Editing an antibody Fv against a DUF3783 domain protein

A methionine sits on a helix at this site, flanked by charged residues and near a valine on a neighbouring strand. The target is a DUF3783 domain-containing protein from Eubacteriales, possibly just one domain of it, and the binder is an antibody Fv. All structures and outcomes here come from a prediction model, not from measurement, and real binding may differ.

Target: MERIVLYNVKHSENIIKSASNMRIKSIVLSEDMTSKTLKDVLDSAKDYKSGDDIFYNEAKAGIVIFCNVTDKHMDKLLFELRNGSSKADYKAVQTKTNSQWTITRILAQMERESMEYRRSLSAVRT

Starting design: VH: QVKLVESGGGVVQPGRSLRLSCEASGFTFNFVYYHWVRQAPGKGLEWVAVIKYDEYKIYYADSVKGRFTISRDNSKNTVFMQMDSLRAEDTAVYYCHRLMRVDDKYFSYWGQGTLVTVSS VL: DIQMTQSPSTLSASVGDRVTITCRASQSIESYLAWYQQKAGKAPKLLIYKASTLQSGVPSRFSGSGSETDFTLTISSLQPDDVATYYCQQIYGNTYTFGQGTKVEIK

Modelled complex:
């Protein structure tokens, strides 16, 4: 089953709708859920329904986590996150390893990976 | 810079096993596919196996299904291929190919390969 | 599995010539095609992905075109550094098959 987990995504309704058009279910996290593991979120959280409250705080980083999403569907959603109105600081995929991590830990890992990617771009230019 | 180092190749008899390793330096866990690609002496490239970023989606070429098993250990930045019931036709240089996605862009890194020779 | 057929198997051209290599898929792969260059004794190098997107650091004389089943790699002005074997690979299905390769030589 294809799902996306969203935390603190700007204008997230648009990406949620695009996912729904591809039969991808969305789980939208409240701030208190970031202490749960990704596995616990996927096992226990309810799918987002139109009209549900959505947490957003622009002072905090946002993330979309792709869970068992096909490559073709992921291409389309990543294109929308780059070029559309929905914005997330980080995009991650569910793995065996990070399924056991809290959402907070996944966010910290994404920051490290983002910094490493930016360093790799600078090294190519020098 | 990302570097890939394959190891575990060698000369073995038909029916025996080998375990290949591919260790990557410099890292991210995110949006990384690992492939094994082989090339028999004087021949073209043959795709063998993939383990996708989620560690669940694993696919094999028909020629190796049931005999080869790909796995990854992200804590060690290492990909493995267990090769059982080896045949002479499996003789090749085995390349580890790491494909990384950042949004809609792809970054490709290859090792220098490890030679597997299957002969009696 | 999706079969990938390259043409020609071997190509000999002069420096400065325009070179084209074709790749045909046994079924539609949309634009999910990659092109690789492999020089003798070396690992392959990605040139083009998604049929037409040039990889960073690849000379602009390389270009890719096509969709669905028919794809072309073009070298607008062949250089000595372009002597290599070129492979297409479909990245549409789950079994990432290669074409059989095209060896490019300078006469």
């Amino acid at each position: 089953m294809e799902r996306i987990v969203l935390y603190n995504v700007k204008h997230s309704e648009n990406i949620i709708k695009s996912a729904s058009n591809m039969r991808i279910k969305s789980i939208v996290l409240s701030e208190d859920m970031t202490s749960k593991t990704l596995k616990d979120v996927l096992d226990s959280a309810k799918d987002y329904k139109s009209g549900d409250d959505i947490f957003y705080n622009e002072a905090k980083a946002g993330i979309v986590i792709f869970c068992n999403v096909t490559d073709k569907h992921m291409d389309k959603l990543l294109f929308e996150l780059r070029n559309g109105s929905s914005k997330a600081d980080y995009k991650a995929v569910q793995t065996k390893t990070n399924s056991q991590w809290t959402i907070t830990r996944i966010l910290a890992q994404m920051e490290r990976e983002s910094m490493e990617y930016r360093r790799s771009l600078s090294a190519v230019r020098t | 810079q990302v570097k890939l180092v394959e190891s575990g190749g060698g000369v073995v008899q038909p029916g025996r096993s080998l375990r290949l390793s591919c260790e990557a330096s410099g890292f991210t866990f995110n949006f990384v596919y690992y492939h094994w690609v082989r090339q028999a002496p004087g021949k073209g490239l043959e795709w063998v196996a993939v383990i996708k970023y989620d560690e669940y989606k694993i696919y094999y070429a028909d020629s190796v299904k049931g005999r080869f098993t790909i796995s990854r250990d992200n804590s060690k930045n290492t990909v493995f291929m267990q090769m059982d019931s080896l045949r002479a036709e499996d003789t090749a240089v085995y390349y580890c190919h790491r494909l990384m996605r950042v949004d809609d862009k792809y970054f490709s890194y290859w090792g220098q390969g490890t030679l597997v020779t299957v002969s009696s | 599995d999706i079969q990938m057929t390259q043409s020609p198997s071997t190509l000999s051209a002069s420096v400065g010539d325009r070179v084209t290599i074709t790749c045909r898929a046994s079924q539609s792969i949309e634009s999910y095609l990659a092109w690789y260059q492999q020089k003798a004794g070396k690992a392959p190098k990605l040139l083009i992905y998604k049929a037409s997107t040039l990889q960073s650091g690849v000379p602009s004389r390389f270009s890719g075109s096509g969709s669905e089943t028919d794809f072309t790699l073009t070298i607008s002005s062949l250089q000595p550094d372009d002597v290599a074997t070129y492979y297409c690979q479909q990245i549409y299905g789950n079994t990432y098959t290669f074409g059989q390769g095209t060896k490019v030589e300078i006469k």

Binder residues carry H: for the heavy chain or L: for the light chain, and target residues have no prefix. Numbering is sequential along each chain. The methionine is M74, the valine is V93, and the starting sequence serves as the first working design.

Round 1 makes H:D54Y + L:Y92Q. H:D54, in CDR-H2, only grazes the loop residues N68, Q94, T95 and K96, while L:Y92, in CDR-L3, rests against K72. The variant is expected to be a far weaker binder and is dropped. It has no reliable pose, so its contacts cannot be read. A tyrosine may crowd the target's loops, or glutamine may cover K72 poorly.

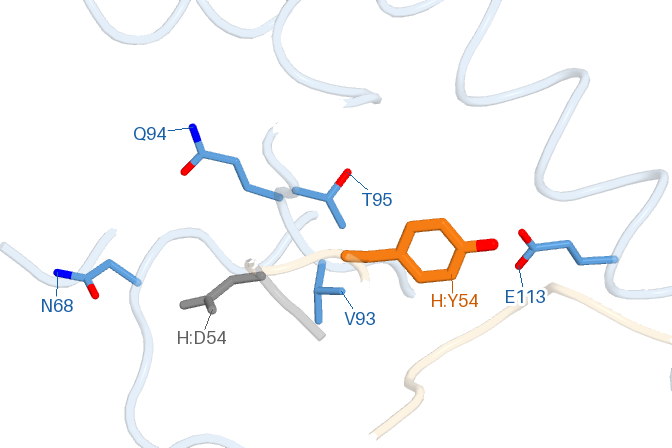
H:D54Y overlaid on the starting pose near N68, V93, Q94, T95 and E113, with the old side chain gray, the new one orange and target residues blue. Here and below, any dashes link polar atoms that lie close in one sampled model; the text counts only contacts that most of the models share.

Round 2 tries H:F31Y + H:Y106W. H:F31, in CDR-H1, lies against F66, M74, K91, A92 and V93, and H:Y106, in CDR-H3, just brushes D75. The pair ranks much worse and is set aside. No trustworthy pose emerges here either. Burying a hydroxyl in a largely nonpolar patch could be costly, but the bulkier tryptophan could equally be responsible.

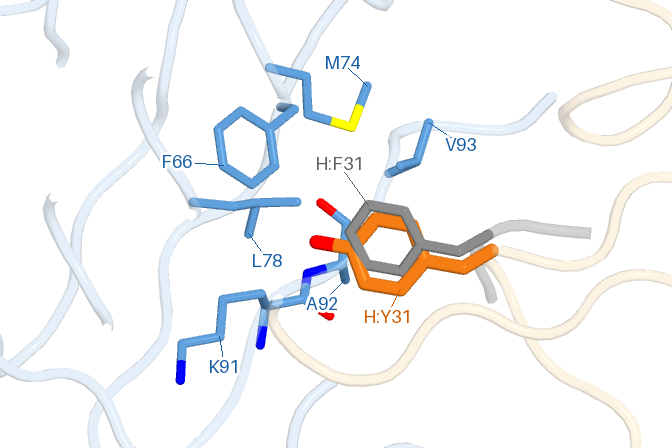
H:F31Y with F66, M74, L78, K91, A92 and V93.

Round 3 is H:F29Y, at a CDR-H1 position that hardly reaches the helical residue E113. The edit is predicted to strengthen binding and enters the working design. The tyrosine now lies against E113, while H:F31 gives up F66, K91 and A92. A ring with a polar tip plausibly suits this charged helix face better than a bare phenyl ring.

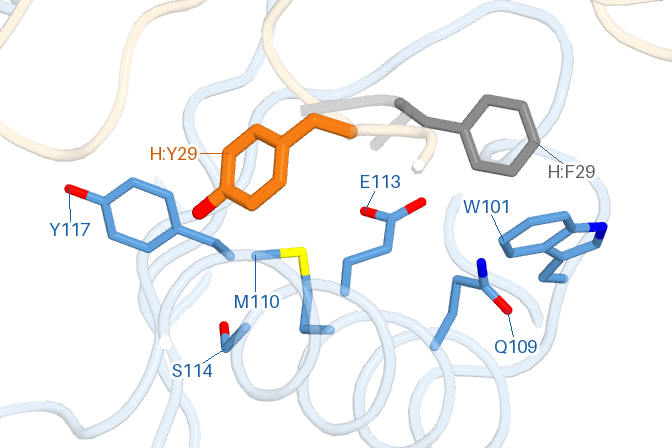
H:F29Y with W101, Q109, M110, E113, S114 and Y117.

Round 4 combines H:Y53L + L:Y32K. H:Y53, in CDR-H2, hydrogen bonds to the V69 backbone and covers M74 and V93. L:Y32, in CDR-L1, contacts K72 and hydrogen bonds to D75. The combination is predicted to destabilize the complex severely and is not kept. The model cannot place it with confidence. Leucine has no hydroxyl to offer V69, and lysine could be repelled by K72, so either edit may matter.

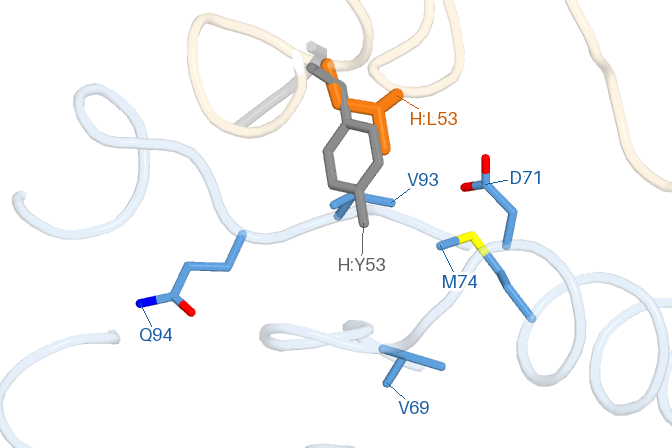
H:Y53L with V69, D71, M74, V93 and Q94.

Round 5 tests H:E55H. This CDR-H2 glutamate leans on K96 and hydrogen bonds to the T97 side chain and the backbone of K96 and T97. With histidine, the design is expected to be a much weaker binder, so glutamate stays. The new ring turns to Q94 and T95, bonding to the Q94 backbone. Nearby, H:Y53 loses V69 and M74, and H:D54 loses a backbone hydrogen bond with K96. The carboxylate seems to anchor the whole CDR-H2 loop.

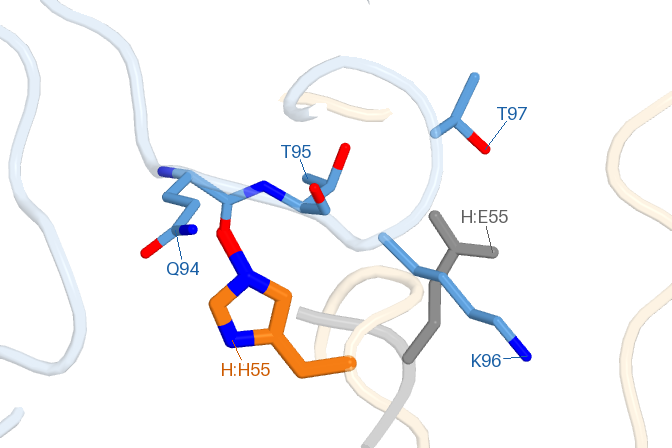
H:E55H with Q94, T95, K96 and T97.

Round 6 puts H:E55M in place of the same glutamate and its bonds to K96 and T97. It ranks worse and is discarded. Methionine still touches K96 but makes no hydrogen bonds, and H:Y53 and H:D54 suffer the same losses as with histidine. Its flexible shape may fit more easily than a ring, which would explain the smaller setback, but shape apparently cannot replace the acid's oxygens.

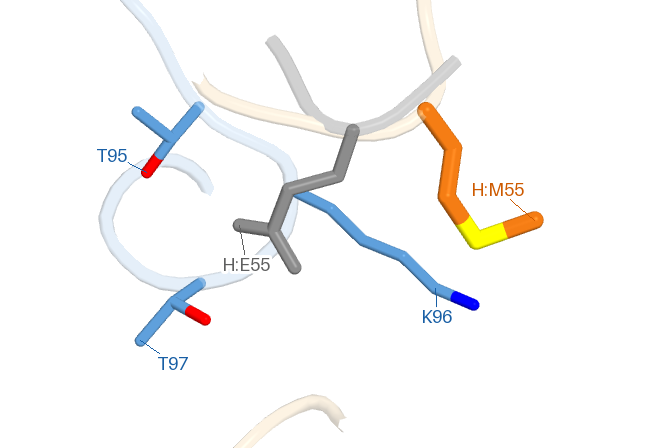
H:E55M with T95, K96 and T97.

Round 7 pairs H:Y106R + L:Y32S. H:Y106 is at the fringe of D75, whereas L:Y32 lies across K72 and D75 and hydrogen bonds to the latter. Together the edits are predicted to weaken binding greatly, and neither is retained. The arginine forms a salt bridge with D75, but L:K50 in CDR-L2 loses its own, and the serine makes no lasting contact. The new bridge may simply displace an existing one while the tyrosine's surface goes missing.

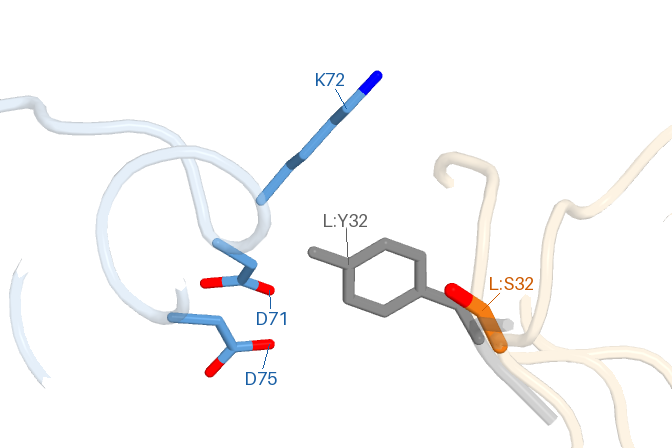
L:Y32S with D71, K72 and D75.

Round 8 brings H:V102Q + L:Y32W. H:V102, in CDR-H3, sits against Y117, and L:Y32 has its ring on K72 and D75 and its hydroxyl bonded to D75. This variant ranks far worse, leaving the working design unchanged. Glutamine still meets Y117 and tryptophan still covers K72 and D75, but the hydrogen bond to D75 is gone, as is that from H:Y53 to V69. The tyrosine hydroxyl may matter, though the glutamine clouds the reading.

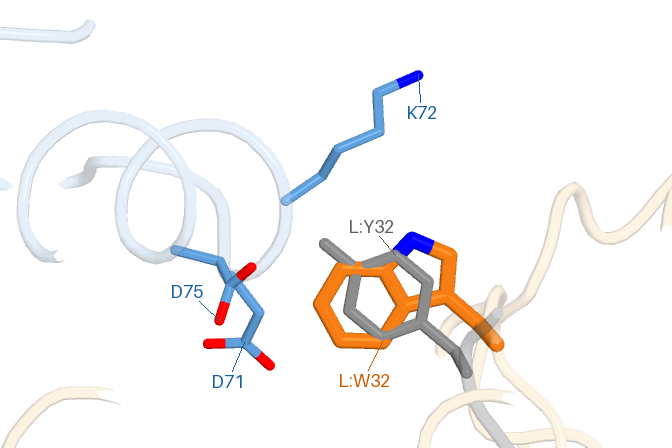
L:Y32W with D71, K72 and D75.

Round 9 introduces H:F31M + H:Y56I. H:F31 currently touches M74 and V93, and H:Y56, in CDR-H2, lies along K96. The result is expected to be a stronger binder, and both edits carry forward. Methionine keeps M74 and V93, while isoleucine only skims K96. H:Y29 gains M110, and H:E55 gains T95 but gives up its bond to the K96 backbone. These contacts do not clearly explain the gain, and neither edit can be credited alone.

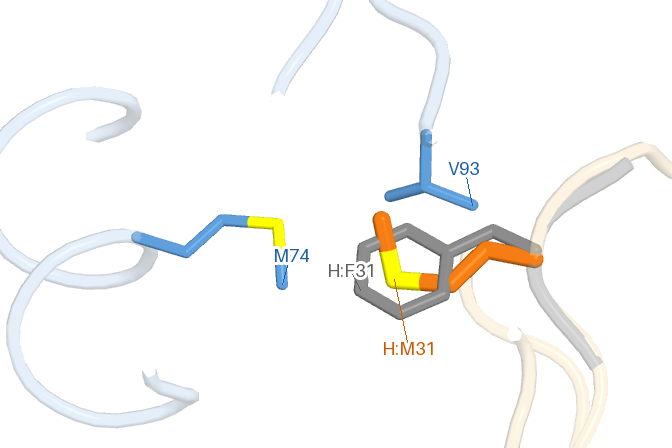
H:F31M with M74 and V93.

Round 10 applies H:M31W + H:V102Y, replacing the methionine on M74 and V93 and the valine on Y117. The pair is predicted to stabilize the complex and becomes part of the working design. Tryptophan holds M74 and V93 and extends to L78, while tyrosine spreads over E113, S114 and Y117. CDR-H1 also resettles, with H:F27 moving from Y117 to R112 and E113, and H:Y29 trading M110 for E116. The larger rings probably bury more of the two helices, although their separate shares are unknown.

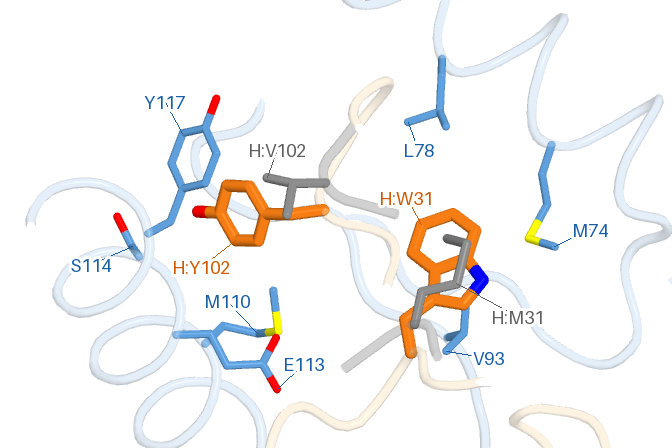
H:M31W and H:V102Y with M74, L78, V93, M110, E113, S114 and Y117.

Round 11 makes H:Y29M + H:K52L. H:Y29 now contacts E113 and E116 and hydrogen bonds to the Y117 backbone, while H:K52, in CDR-H2, makes only slight contact with D71. The edits are predicted to weaken binding sharply and are abandoned. Methionine retains only E113, leucine has no stable partner, and H:F27 slips off R112 and E113. Losing the tyrosine's reach is a plausible cause, as is removing a positive charge near D71.

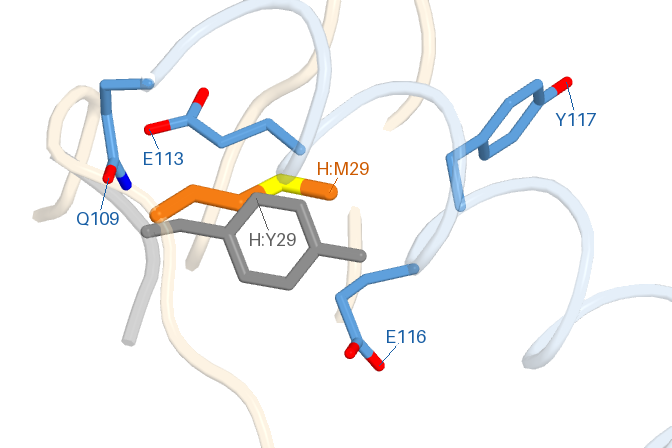
H:Y29M with Q109, E113, E116 and Y117.

Round 12 tries H:Y33W + H:R101H. H:Y33, in CDR-H1, hydrogen bonds to D71, and H:R101, in CDR-H3, forms a salt bridge with D75. A much worse rank follows, and both edits are dropped. Tryptophan touches D71 without bonding to it, and the shorter, mostly neutral histidine scarcely reaches D75. H:D103 also loses its salt bridge with R82. The helix's aspartates likely need well-placed donors or positive charge, and this pair removes both.

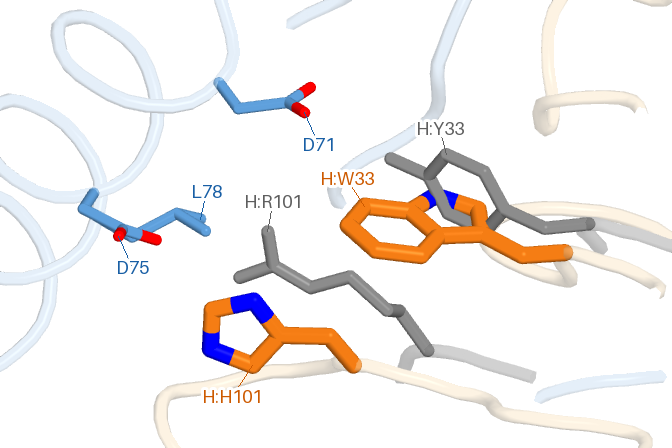
H:R101H and H:Y33W with D71, D75 and L78.

Round 13 joins H:E55K + H:D103E. H:E55 now hydrogen bonds to T95 and T97 beside K96, and H:D103, in CDR-H3, forms salt bridges with R82 and K91. This design is expected to be a far weaker binder and goes no further. The lysine puts positive charge next to K96, and the longer glutamate keeps K91 but not R82. H:Y53, H:D54 and H:K57 lose their bonds to V69, K96 and N68. Repulsion is a likely contributor, consistent with the other replacements of H:E55, but is not isolated here.

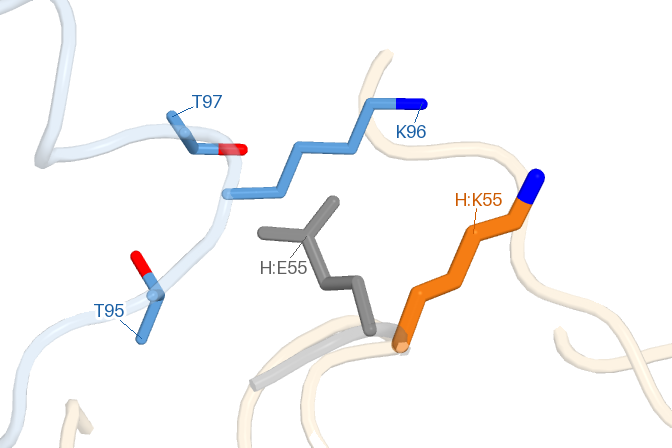
H:E55K with T95, K96 and T97.

Round 14 tests H:D54I + L:K50Q. H:D54 bonds to K96 backbone to backbone, and L:K50 has a salt bridge with D75. The edits are predicted to destabilize the complex markedly, so the working design stands. Isoleucine holds no steady contact, glutamine only grazes D75, and the bonds from H:Y53 to V69 and H:E55 to T95 disappear. A branched side chain may distort the CDR-H2 turn, and the lost charge opposite D75 may add to the cost.

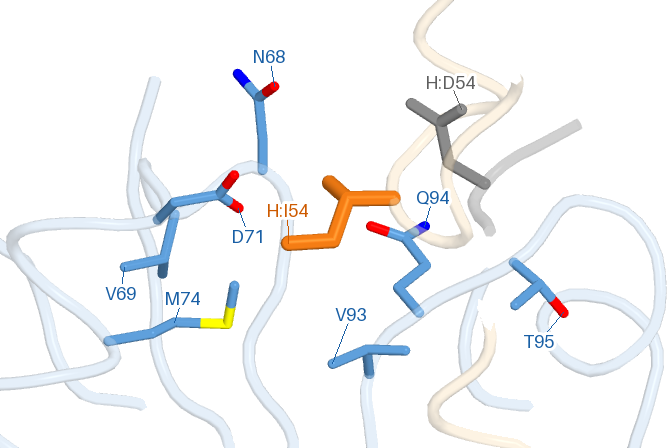
H:D54I with N68, V69, D71, M74, V93, Q94 and T95.

Round 15 is L:E30D, shortening a CDR-L1 glutamate that lies against K72 and forms a salt bridge with it. The variant ranks about the same, and glutamate is kept. Aspartate preserves the salt bridge without the close packing, which suggests that charge counts for more than length here.

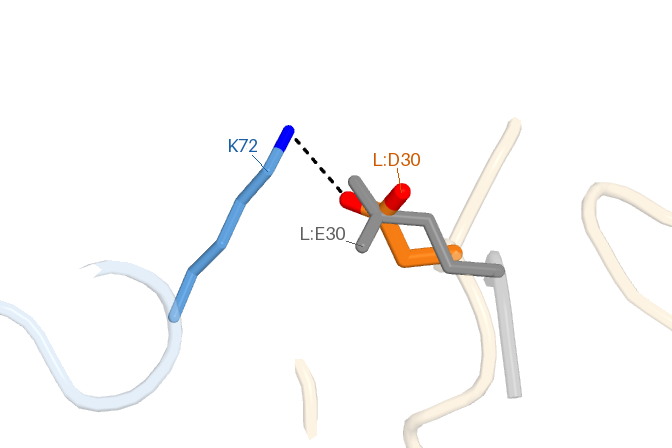
L:E30D with K72.

Round 16 combines H:W31V + L:K50T. H:W31 spans M74, L78 and V93, and L:K50 pairs with D75. Binding is predicted to weaken substantially, and the pair is rejected. Valine reaches only V93, threonine has no lasting contact, and H:Y29 lets go of E116 and the Y117 backbone. An underfilled nonpolar patch and a missing salt bridge probably both contribute.

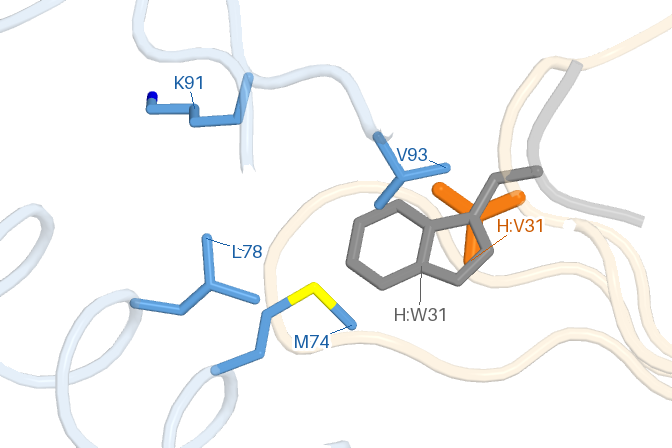
H:W31V with M74, L78, K91 and V93.

The best design is the working design from round 10, which differs from the start by H:F29Y + H:F31W + H:Y56I + H:V102Y. It ranks far better than the start, and its interface is predicted with confidence.

Final design: VH: QVKLVESGGGVVQPGRSLRLSCEASGFTYNWVYYHWVRQAPGKGLEWVAVIKYDEIKIYYADSVKGRFTISRDNSKNTVFMQMDSLRAEDTAVYYCHRLMRYDDKYFSYWGQGTLVTVSS VL: DIQMTQSPSTLSASVGDRVTITCRASQSIESYLAWYQQKAGKAPKLLIYKASTLQSGVPSRFSGSGSETDFTLTISSLQPDDVATYYCQQIYGNTYTFGQGTKVEIK

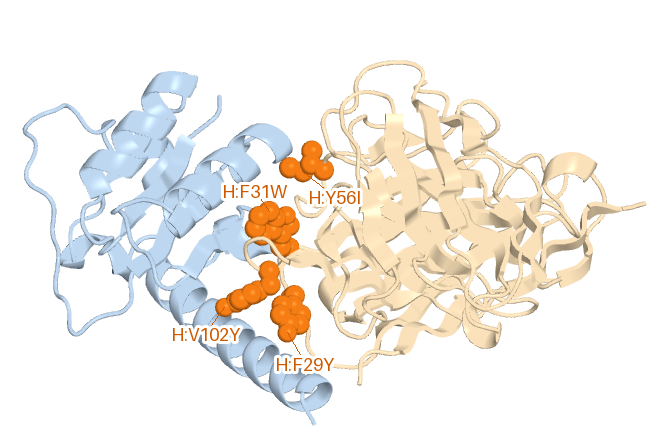
The final complex, with the target pale blue, the binder pale orange and side chains that differ from the start as orange spheres.

The predictions favor a large nonpolar side chain at H:31 over M74, L78 and V93, beside H:Y53, whose hydroxyl can reach the V69 backbone. Along the helix from E113 to Y117, they favor tyrosines at H:29 and H:102. The T95 to T97 stretch prefers glutamate at H:55, the clearest preference among the single edits, with H:D54 kept next to it.

Around that core, the favored designs answer D71 with H:Y33, D75 with H:R101, L:K50 and L:Y32, R82 and K91 with H:D103, and K72 with either acid at L:30. Most of this evidence comes from paired edits, so individual contributions remain uncertain. The predictions argue against positive charge beside K96, a small residue at H:31, stripping the aspartates of their partners, and disturbing CDR-H2, since the bond from H:Y53 to V69 vanishes in many of the poorer variants.